# Substitutions in a minibinder against a putative quinol monooxygenase

The target was a putative quinol monooxygenase from unclassified Shimia.

Target sequence: MFQMHLPLAQNHMPTKRSVATMSVTILLTFVVTTDDTSHFRETISVLANQVQRMPGALRYAVFQGKDDPNYFHVHQVWANRECYQAYINSEEADRAFVTLRGIVSELLVKELIPVANSDSTPVLVAG

Starting binder: MEELTEEELAAAKAIIEEGKRRFEANGRLSSSSSEEVLRQYLKFFFFASSDDSDPSRARRLFDSVMNQ

Co-folded model of the target and the binder:
Amino acid sequence: MFQMHLPLAQNHMPTKRSVATMSVTILLTFVVTTDDTSHFRETISVLANQVQRMPGALRYAVFQGKDDPNYFHVHQVWANRECYQAYINSEEADRAFVTLRGIVSELLVKELIPVANSDSTPVLVAG
Amino acid sequence: MEELTEEELAAAKAIIEEGKRRFEANGRLSSSSSEEVLRQYLKFFFFASSDDSDPSRARRLFDSVMNQ
């Protein structure tokens, strides 16, 4: 019987999420020069609001350092690389970063691999 | 659409080269990074460091330098 020799074929059948749409997780860190944190907060808040309307924007969260108020961290999750690249190349992102001219002394960008999520409302594929 | 001058391109290249130096200097803190992460870093660094207030022109300068 064919099924008696069946390997666990489902192990080789990728899910739509694991193959077709792989999320992209990015962490940015900004160090803002002295006395410009209000300008940074205003600019990034406008951009974050605009991001809510972008395809595949699953998370765009901005944090300010509690003990290091010149440090800002932006956690982003995009449904796929195409959505992420469209954001990077958007007029909204360009305008925001030109608006930040002269106030950012350090910038780090890292792509992350998700390890665990205890949130019961997981990151969803957009659309 | 105005042509980009050699002076503007040279200034843009200098900013992008500084971005590369900073990215490399922070390598121990940033971990090994893909070409794509470097490219994103350089784009954001250039836009935040550029003298241009016009996002369209800043993008043209960045793209022109990166395609060299």

All structures and binding effects here were computed rather than measured, so treat them as plausible guesses.

## 1. S50I

S50I, in the loop after the binder's second helix, left predicted binding about level with the starting design, which stayed the baseline. Ser50 had grazed the target's Arg101, and Ile50 made a backbone hydrogen bond to it. A backbone bond between binder Ala48 and target Gly102 disappeared, perhaps offsetting that gain.

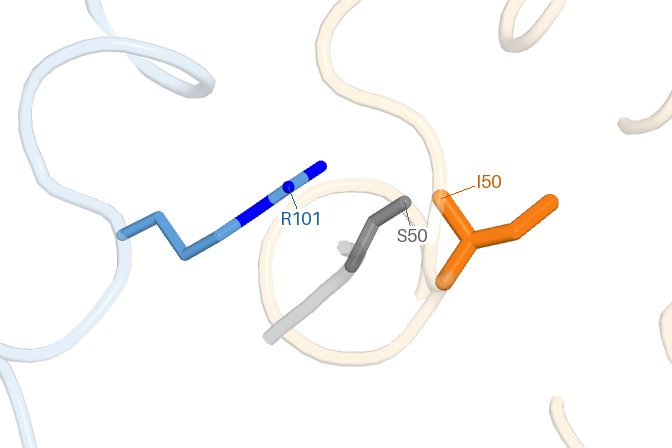
S50I beside Arg101, with the old side chain in gray, the new one in orange and the target in blue. Dashes in these pictures mark polar contacts in a single prediction; the description keeps to bonds found in a majority of the models.

## 2. E36R

The helix 2 substitution E36R gave a poorer predicted binder. Glu36 had formed a salt bridge with target Arg81 and a hydrogen bond to Gln85, although it also lay near the target's Glu111. The mutant could not be placed reliably, plausibly because arginine turned the attraction to Arg81 into repulsion.

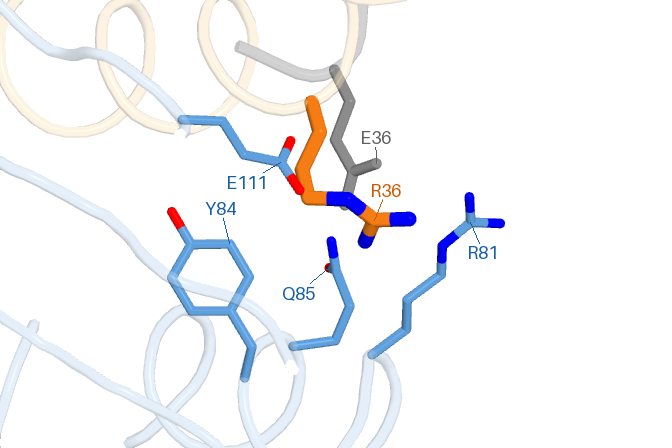
E36R with target residues Arg81, Tyr84, Gln85 and Glu111.

## 3. F47N

With F47N, also in helix 2, the design became a far poorer predicted binder. Phe47 had rested against the target's Asp94, Phe97 and Val98. A small, polar asparagine probably could not cover that largely hydrophobic patch, and no dependable binding mode emerged.

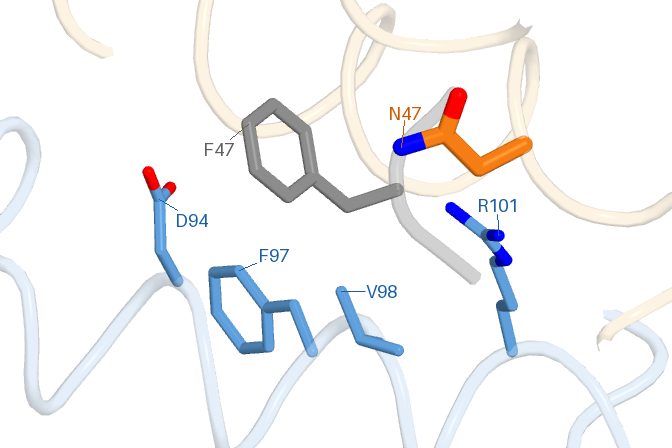
F47N with target residues Asp94, Phe97, Val98 and Arg101.

## 4. D51I

The loop mutant D51I was a much poorer predicted binder, with an uncertain position on the target. Asp51 had only brushed target Arg101, so its contacts did not explain the drop. A branched, hydrophobic isoleucine may have disfavored the shape of the loop.

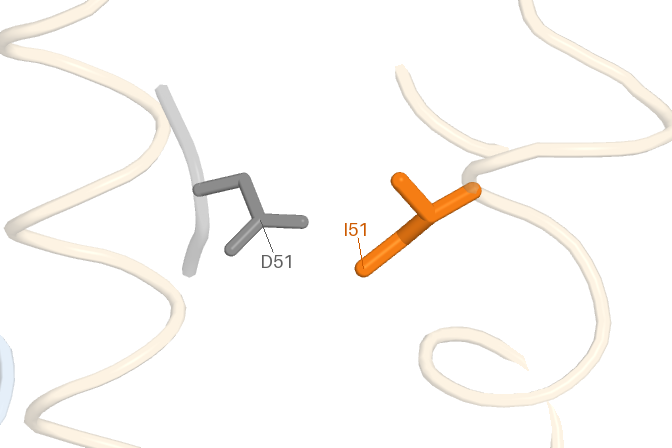
D51I laid onto the earlier design's pose, with no target residue close enough to draw.

## 5. Q40D

Predicted binding hardly moved with Q40D in helix 2. Like Gln40, aspartate hydrogen-bonded to target Tyr84 and packed against Tyr84 and Ile88. The shorter side chain no longer reached the target's Val109 and the binder shifted, apparently at little cost.

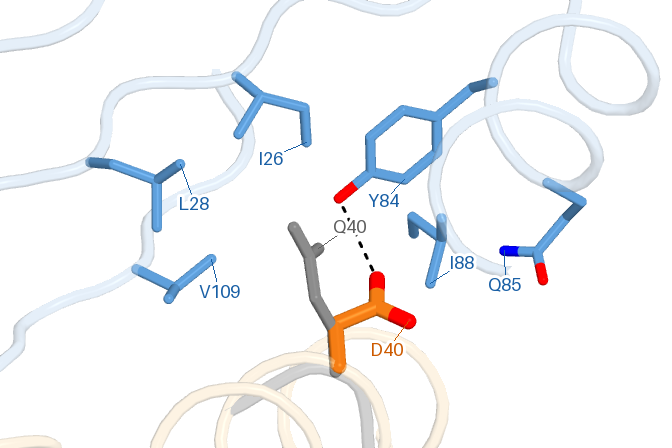
Q40D among target residues including Leu28, Tyr84, Ile88 and Val109.

## 6. S53D

S53D, in the loop before helix 3, made neither a better nor a poorer predicted binder. Ser53 had skimmed target Val98 and Arg101, whereas Asp53 formed a salt bridge with Arg101. The bond from binder Ala48 to target Gly102 was lost, which may have cancelled any benefit.

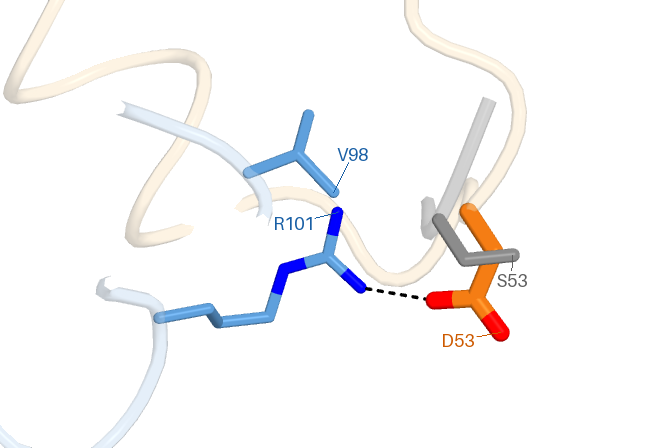
S53D next to target Val98 and Arg101.

## 7. S53Y

At the same loop position, S53Y produced a far poorer predicted binder. The complex was too uncertain to assign new contacts. Serine and aspartate had both fitted here, suggesting that a bulky ring crowded either the loop or the nearby target helix.

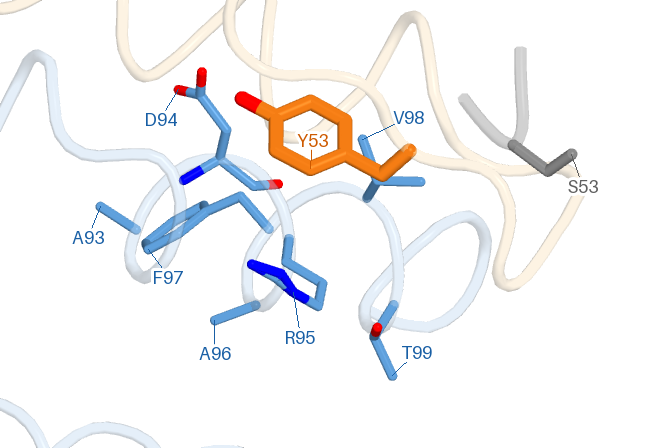
S53Y laid onto the earlier design's pose, beside target residues Ala93 through Thr99.

## 8. L29D

L29D, in the loop between helices 1 and 2, roughly matched the baseline in predicted binding. Leu29 had lightly touched target Lys110, and Asp29 found no lasting partner. The binder shifted and traded several contacts elsewhere, but the leucine itself seemed dispensable.

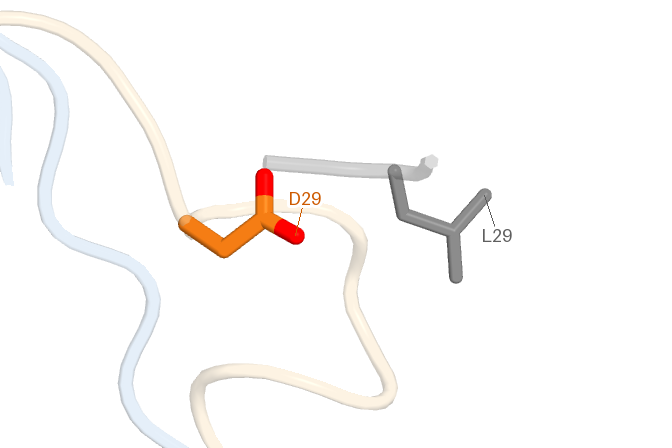
L29D with the old binder laid onto the new pose and no target residue in drawing range.

## 9. Q40H

Q40H in helix 2 yielded a better predicted binder and became the baseline. His40 kept glutamine's hydrogen bond to target Tyr84 and its packing against Tyr84, Ile88 and Val109, while also reaching Leu28. Neighbors gained packing too: binder Glu36 on target Gln85, binder Lys43 on target Phe97, and binder Phe44 on target Phe30. The flat ring probably filled this mostly hydrophobic site more fully than glutamine or aspartate, while still offering the tyrosine a polar partner.

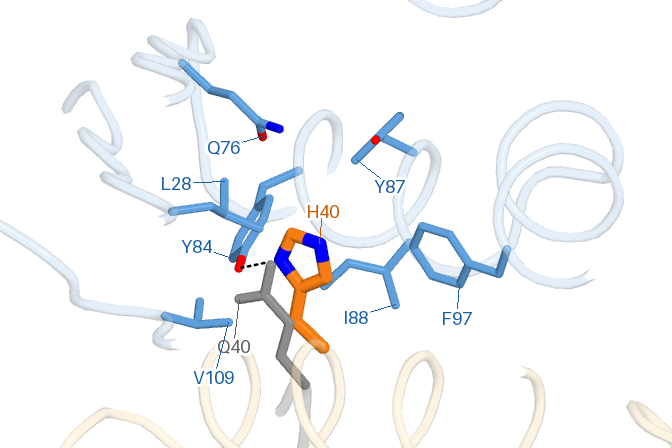
Q40H among target residues including Leu28, Tyr84, Ile88 and Val109.

## 10. S33V

Near the start of helix 2, S33V made no real difference to predicted binding. Ser33 had made only glancing contact with target Val109, and valine made no consistent contact at all. The hydrogen bond from binder Ser34 to target Glu111 vanished without an evident penalty.

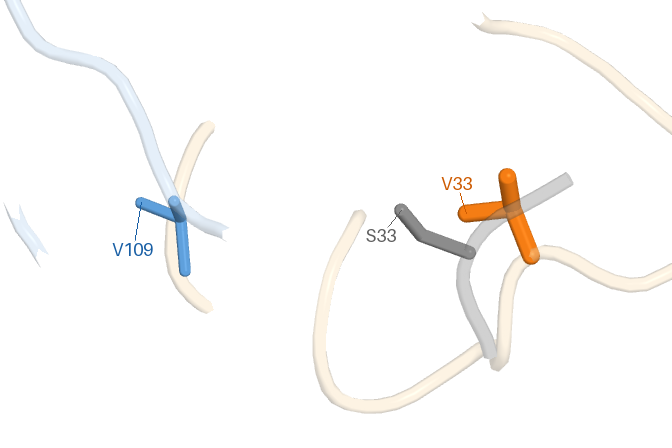
S33V near target Val109.

## 11. S34P

One residue along, S34P resulted in a poorer predicted binder. Proline lost serine's hydrogen bond to target Glu111 and formed no steady contact of its own. Since S33V had shed that bond harmlessly, the likelier cause was proline's restriction of the backbone early in helix 2.

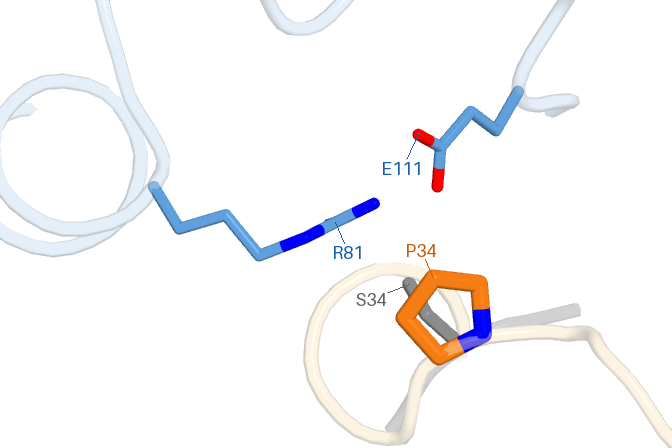
S34P with target Arg81 and Glu111.

## 12. E36D

The helix 2 mutant E36D was a better predicted binder, and the substitution joined Q40H in the baseline. Asp36 preserved glutamate's salt bridge to target Arg81, its hydrogen bond to Gln85 and its packing against Tyr84 and Gln85. It also packed against Arg81. The contacts changed little, but a shorter side chain may have fitted more snugly and had less flexibility to lose on binding.

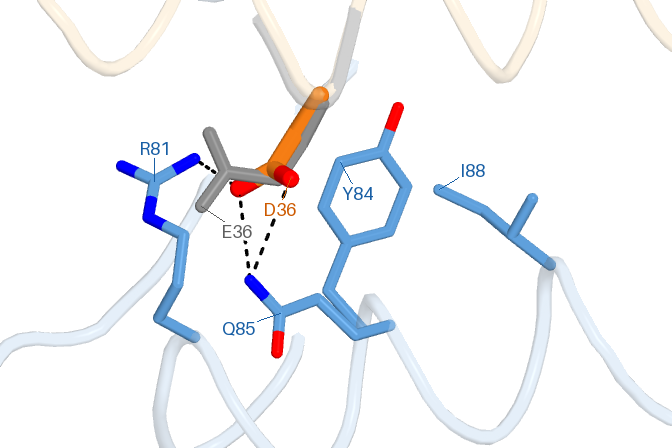
E36D with target residues Arg81, Tyr84, Gln85 and Ile88.

## 13. D51E

Predicted binding held steady with the loop substitution D51E. Glu51 made a backbone hydrogen bond to target Arg101, which aspartate had scarcely reached. Taken with D51I, this suggested that the loop accepted either acid more readily than a branched hydrophobic residue.

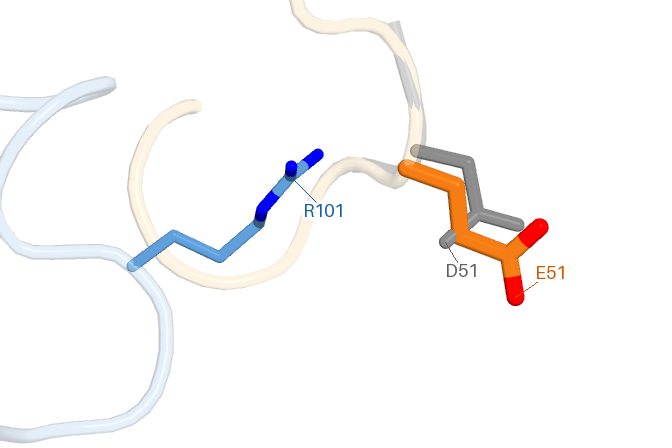
D51E beside target Arg101.

## 14. F44I

F44I in helix 2 gave a better predicted binder and was carried forward with Q40H and E36D. Phe44 had contacted target Phe30, Phe97, Leu100, Val104 and Leu107, of which Ile44 kept Phe30, Phe97 and Leu107.

Around it, binder Arg39 gained a hydrogen bond to target Asn89, and binder Lys43 and Ala48 packed against target Asp94 and Leu100, respectively. Backbone hydrogen bonds from binder Phe47 and Ser50 to target Arg101 were lost. The smaller hydrophobic side chain may have let the whole helix settle more comfortably.

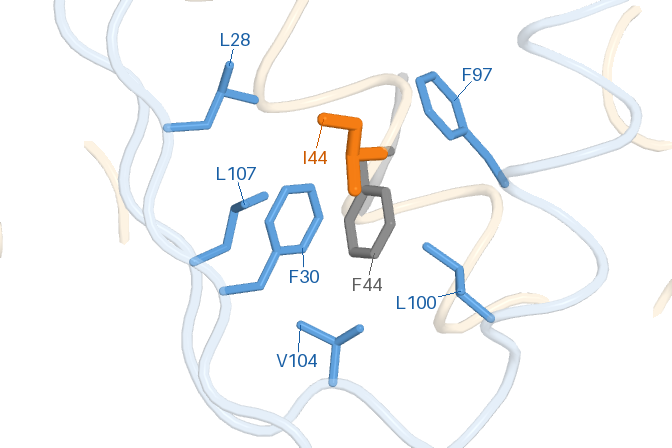
F44I among target residues Leu28, Phe30, Phe97, Leu100, Val104 and Leu107.

## 15. S34P

Repeated on the updated baseline, S34P made a far poorer predicted binder that could not be positioned with confidence. By now Ser34 had no stable target contact to lose. That again pointed to a backbone effect, as proline is rigid and lacks the amide hydrogen used in helical bonding.

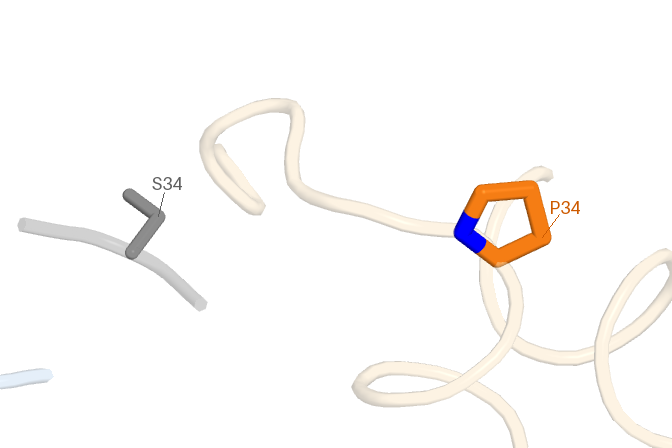
S34P laid onto the earlier design's pose, with no target residue near enough to show.

## 16. F47Y

F47Y in helix 2 was a comparable predicted binder and was not kept. Tyrosine retained phenylalanine's packing against target Asp94, Phe97 and Val98 and added a hydrogen bond to Asp94. Alongside F47N, this implied that the ring mattered more than an extra polar bond.

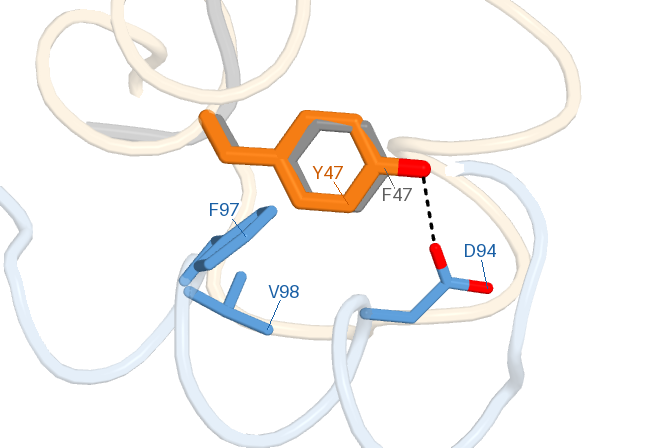
F47Y with target Asp94, Phe97 and Val98.

## 17. S53A

The loop substitution S53A left predicted binding essentially unchanged. Alanine, like serine, only skimmed target Val98 and Arg101. The hydroxyl therefore seemed unnecessary, and modest size was what the tolerated residues here shared.

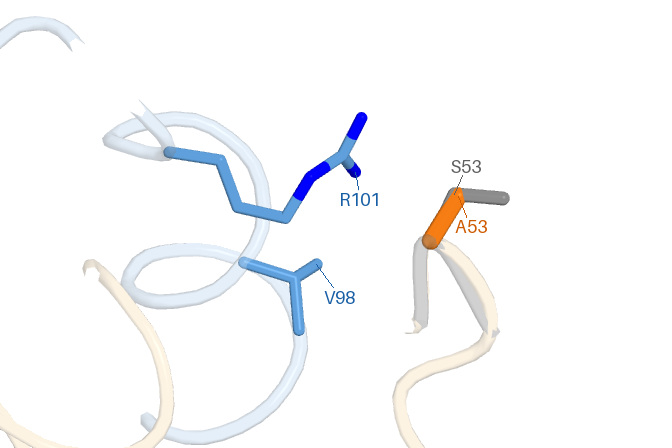
S53A next to target Val98 and Arg101.

## 18. D36N

With D36N in helix 2, predicted binding stayed about the same, and the baseline kept aspartate. Asn36 replaced the salt bridge to target Arg81 with a hydrogen bond and still packed against Tyr84, but lost contact with Gln85. A negative charge thus appeared optional if a short polar group could engage the arginine.

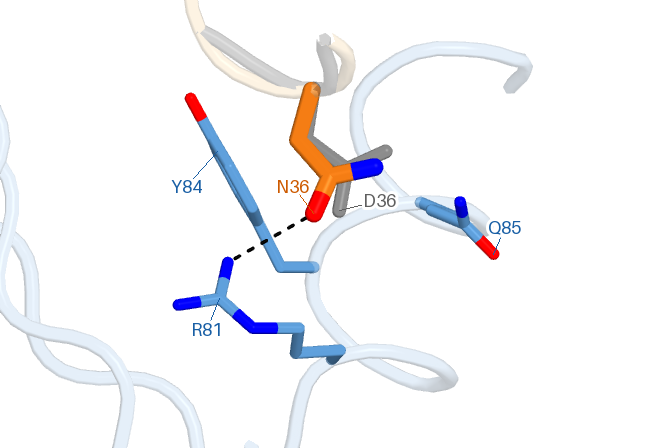
D36N with target Arg81, Tyr84 and Gln85.

## 19. R39L

R39L in helix 2 led to a much poorer predicted binder. Leucine kept arginine's packing against target Ile88 but could not hydrogen-bond to Asn89. Binder Lys43 and Arg59 also stopped packing against target Asp94, so the polar tip of Arg39 may have steadied this whole side of the interface.

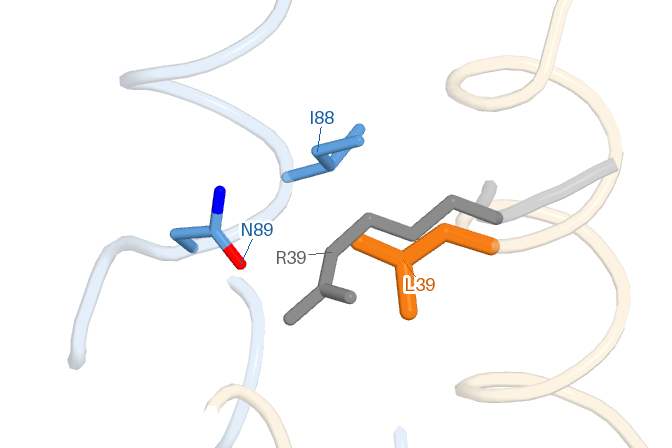
R39L beside target Ile88 and Asn89.

## The final design

The best design carried E36D/Q40H/F44I and was a far better predicted binder than the start, with a confidently modelled interface.

Final binder: MEELTEEELAAAKAIIEEGKRRFEANGRLSSSSSEDVLRHYLKIFFFASSDDSDPSRARRLFDSVMNQ

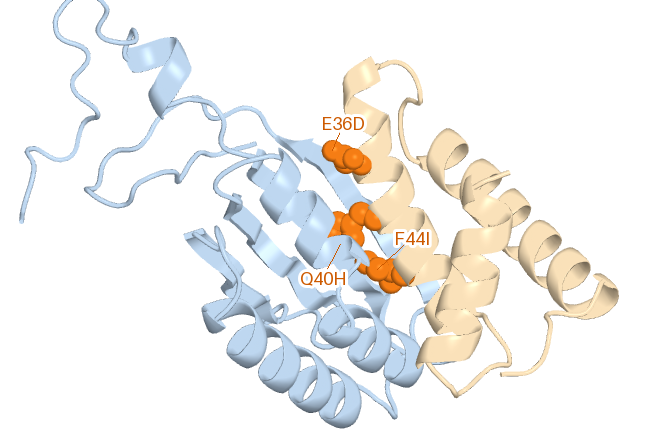
The final complex, with the target in pale blue, the binder in pale orange and the E36D/Q40H/F44I side chains as orange spheres.

## What this target wants from a binder

The predictions favored an interface carried by binder helix 2. At its center, His40 combined packing with a hydrogen bond to target Tyr84, and Ile44 suited the target's Phe30, Phe97 and Leu107 better than phenylalanine did. Binder position 47 called for an aromatic ring over target Phe97 and Val98.

Around that core, they favored a short polar residue at binder position 36, facing target Arg81, and arginine at 39, reaching target Asn89. Binder Lys43 and Arg59 formed salt bridges with target Asp94, while binder Val37 and Tyr41 covered the target strand around Val109, although none of these was varied.

The changes to avoid in the binder, going by the predictions, were proline at 34, arginine at 36, leucine at 39 and asparagine at 47. Even the lightly contacting loop mattered: it favored an acid over isoleucine at 51, and a small residue over tyrosine at 53.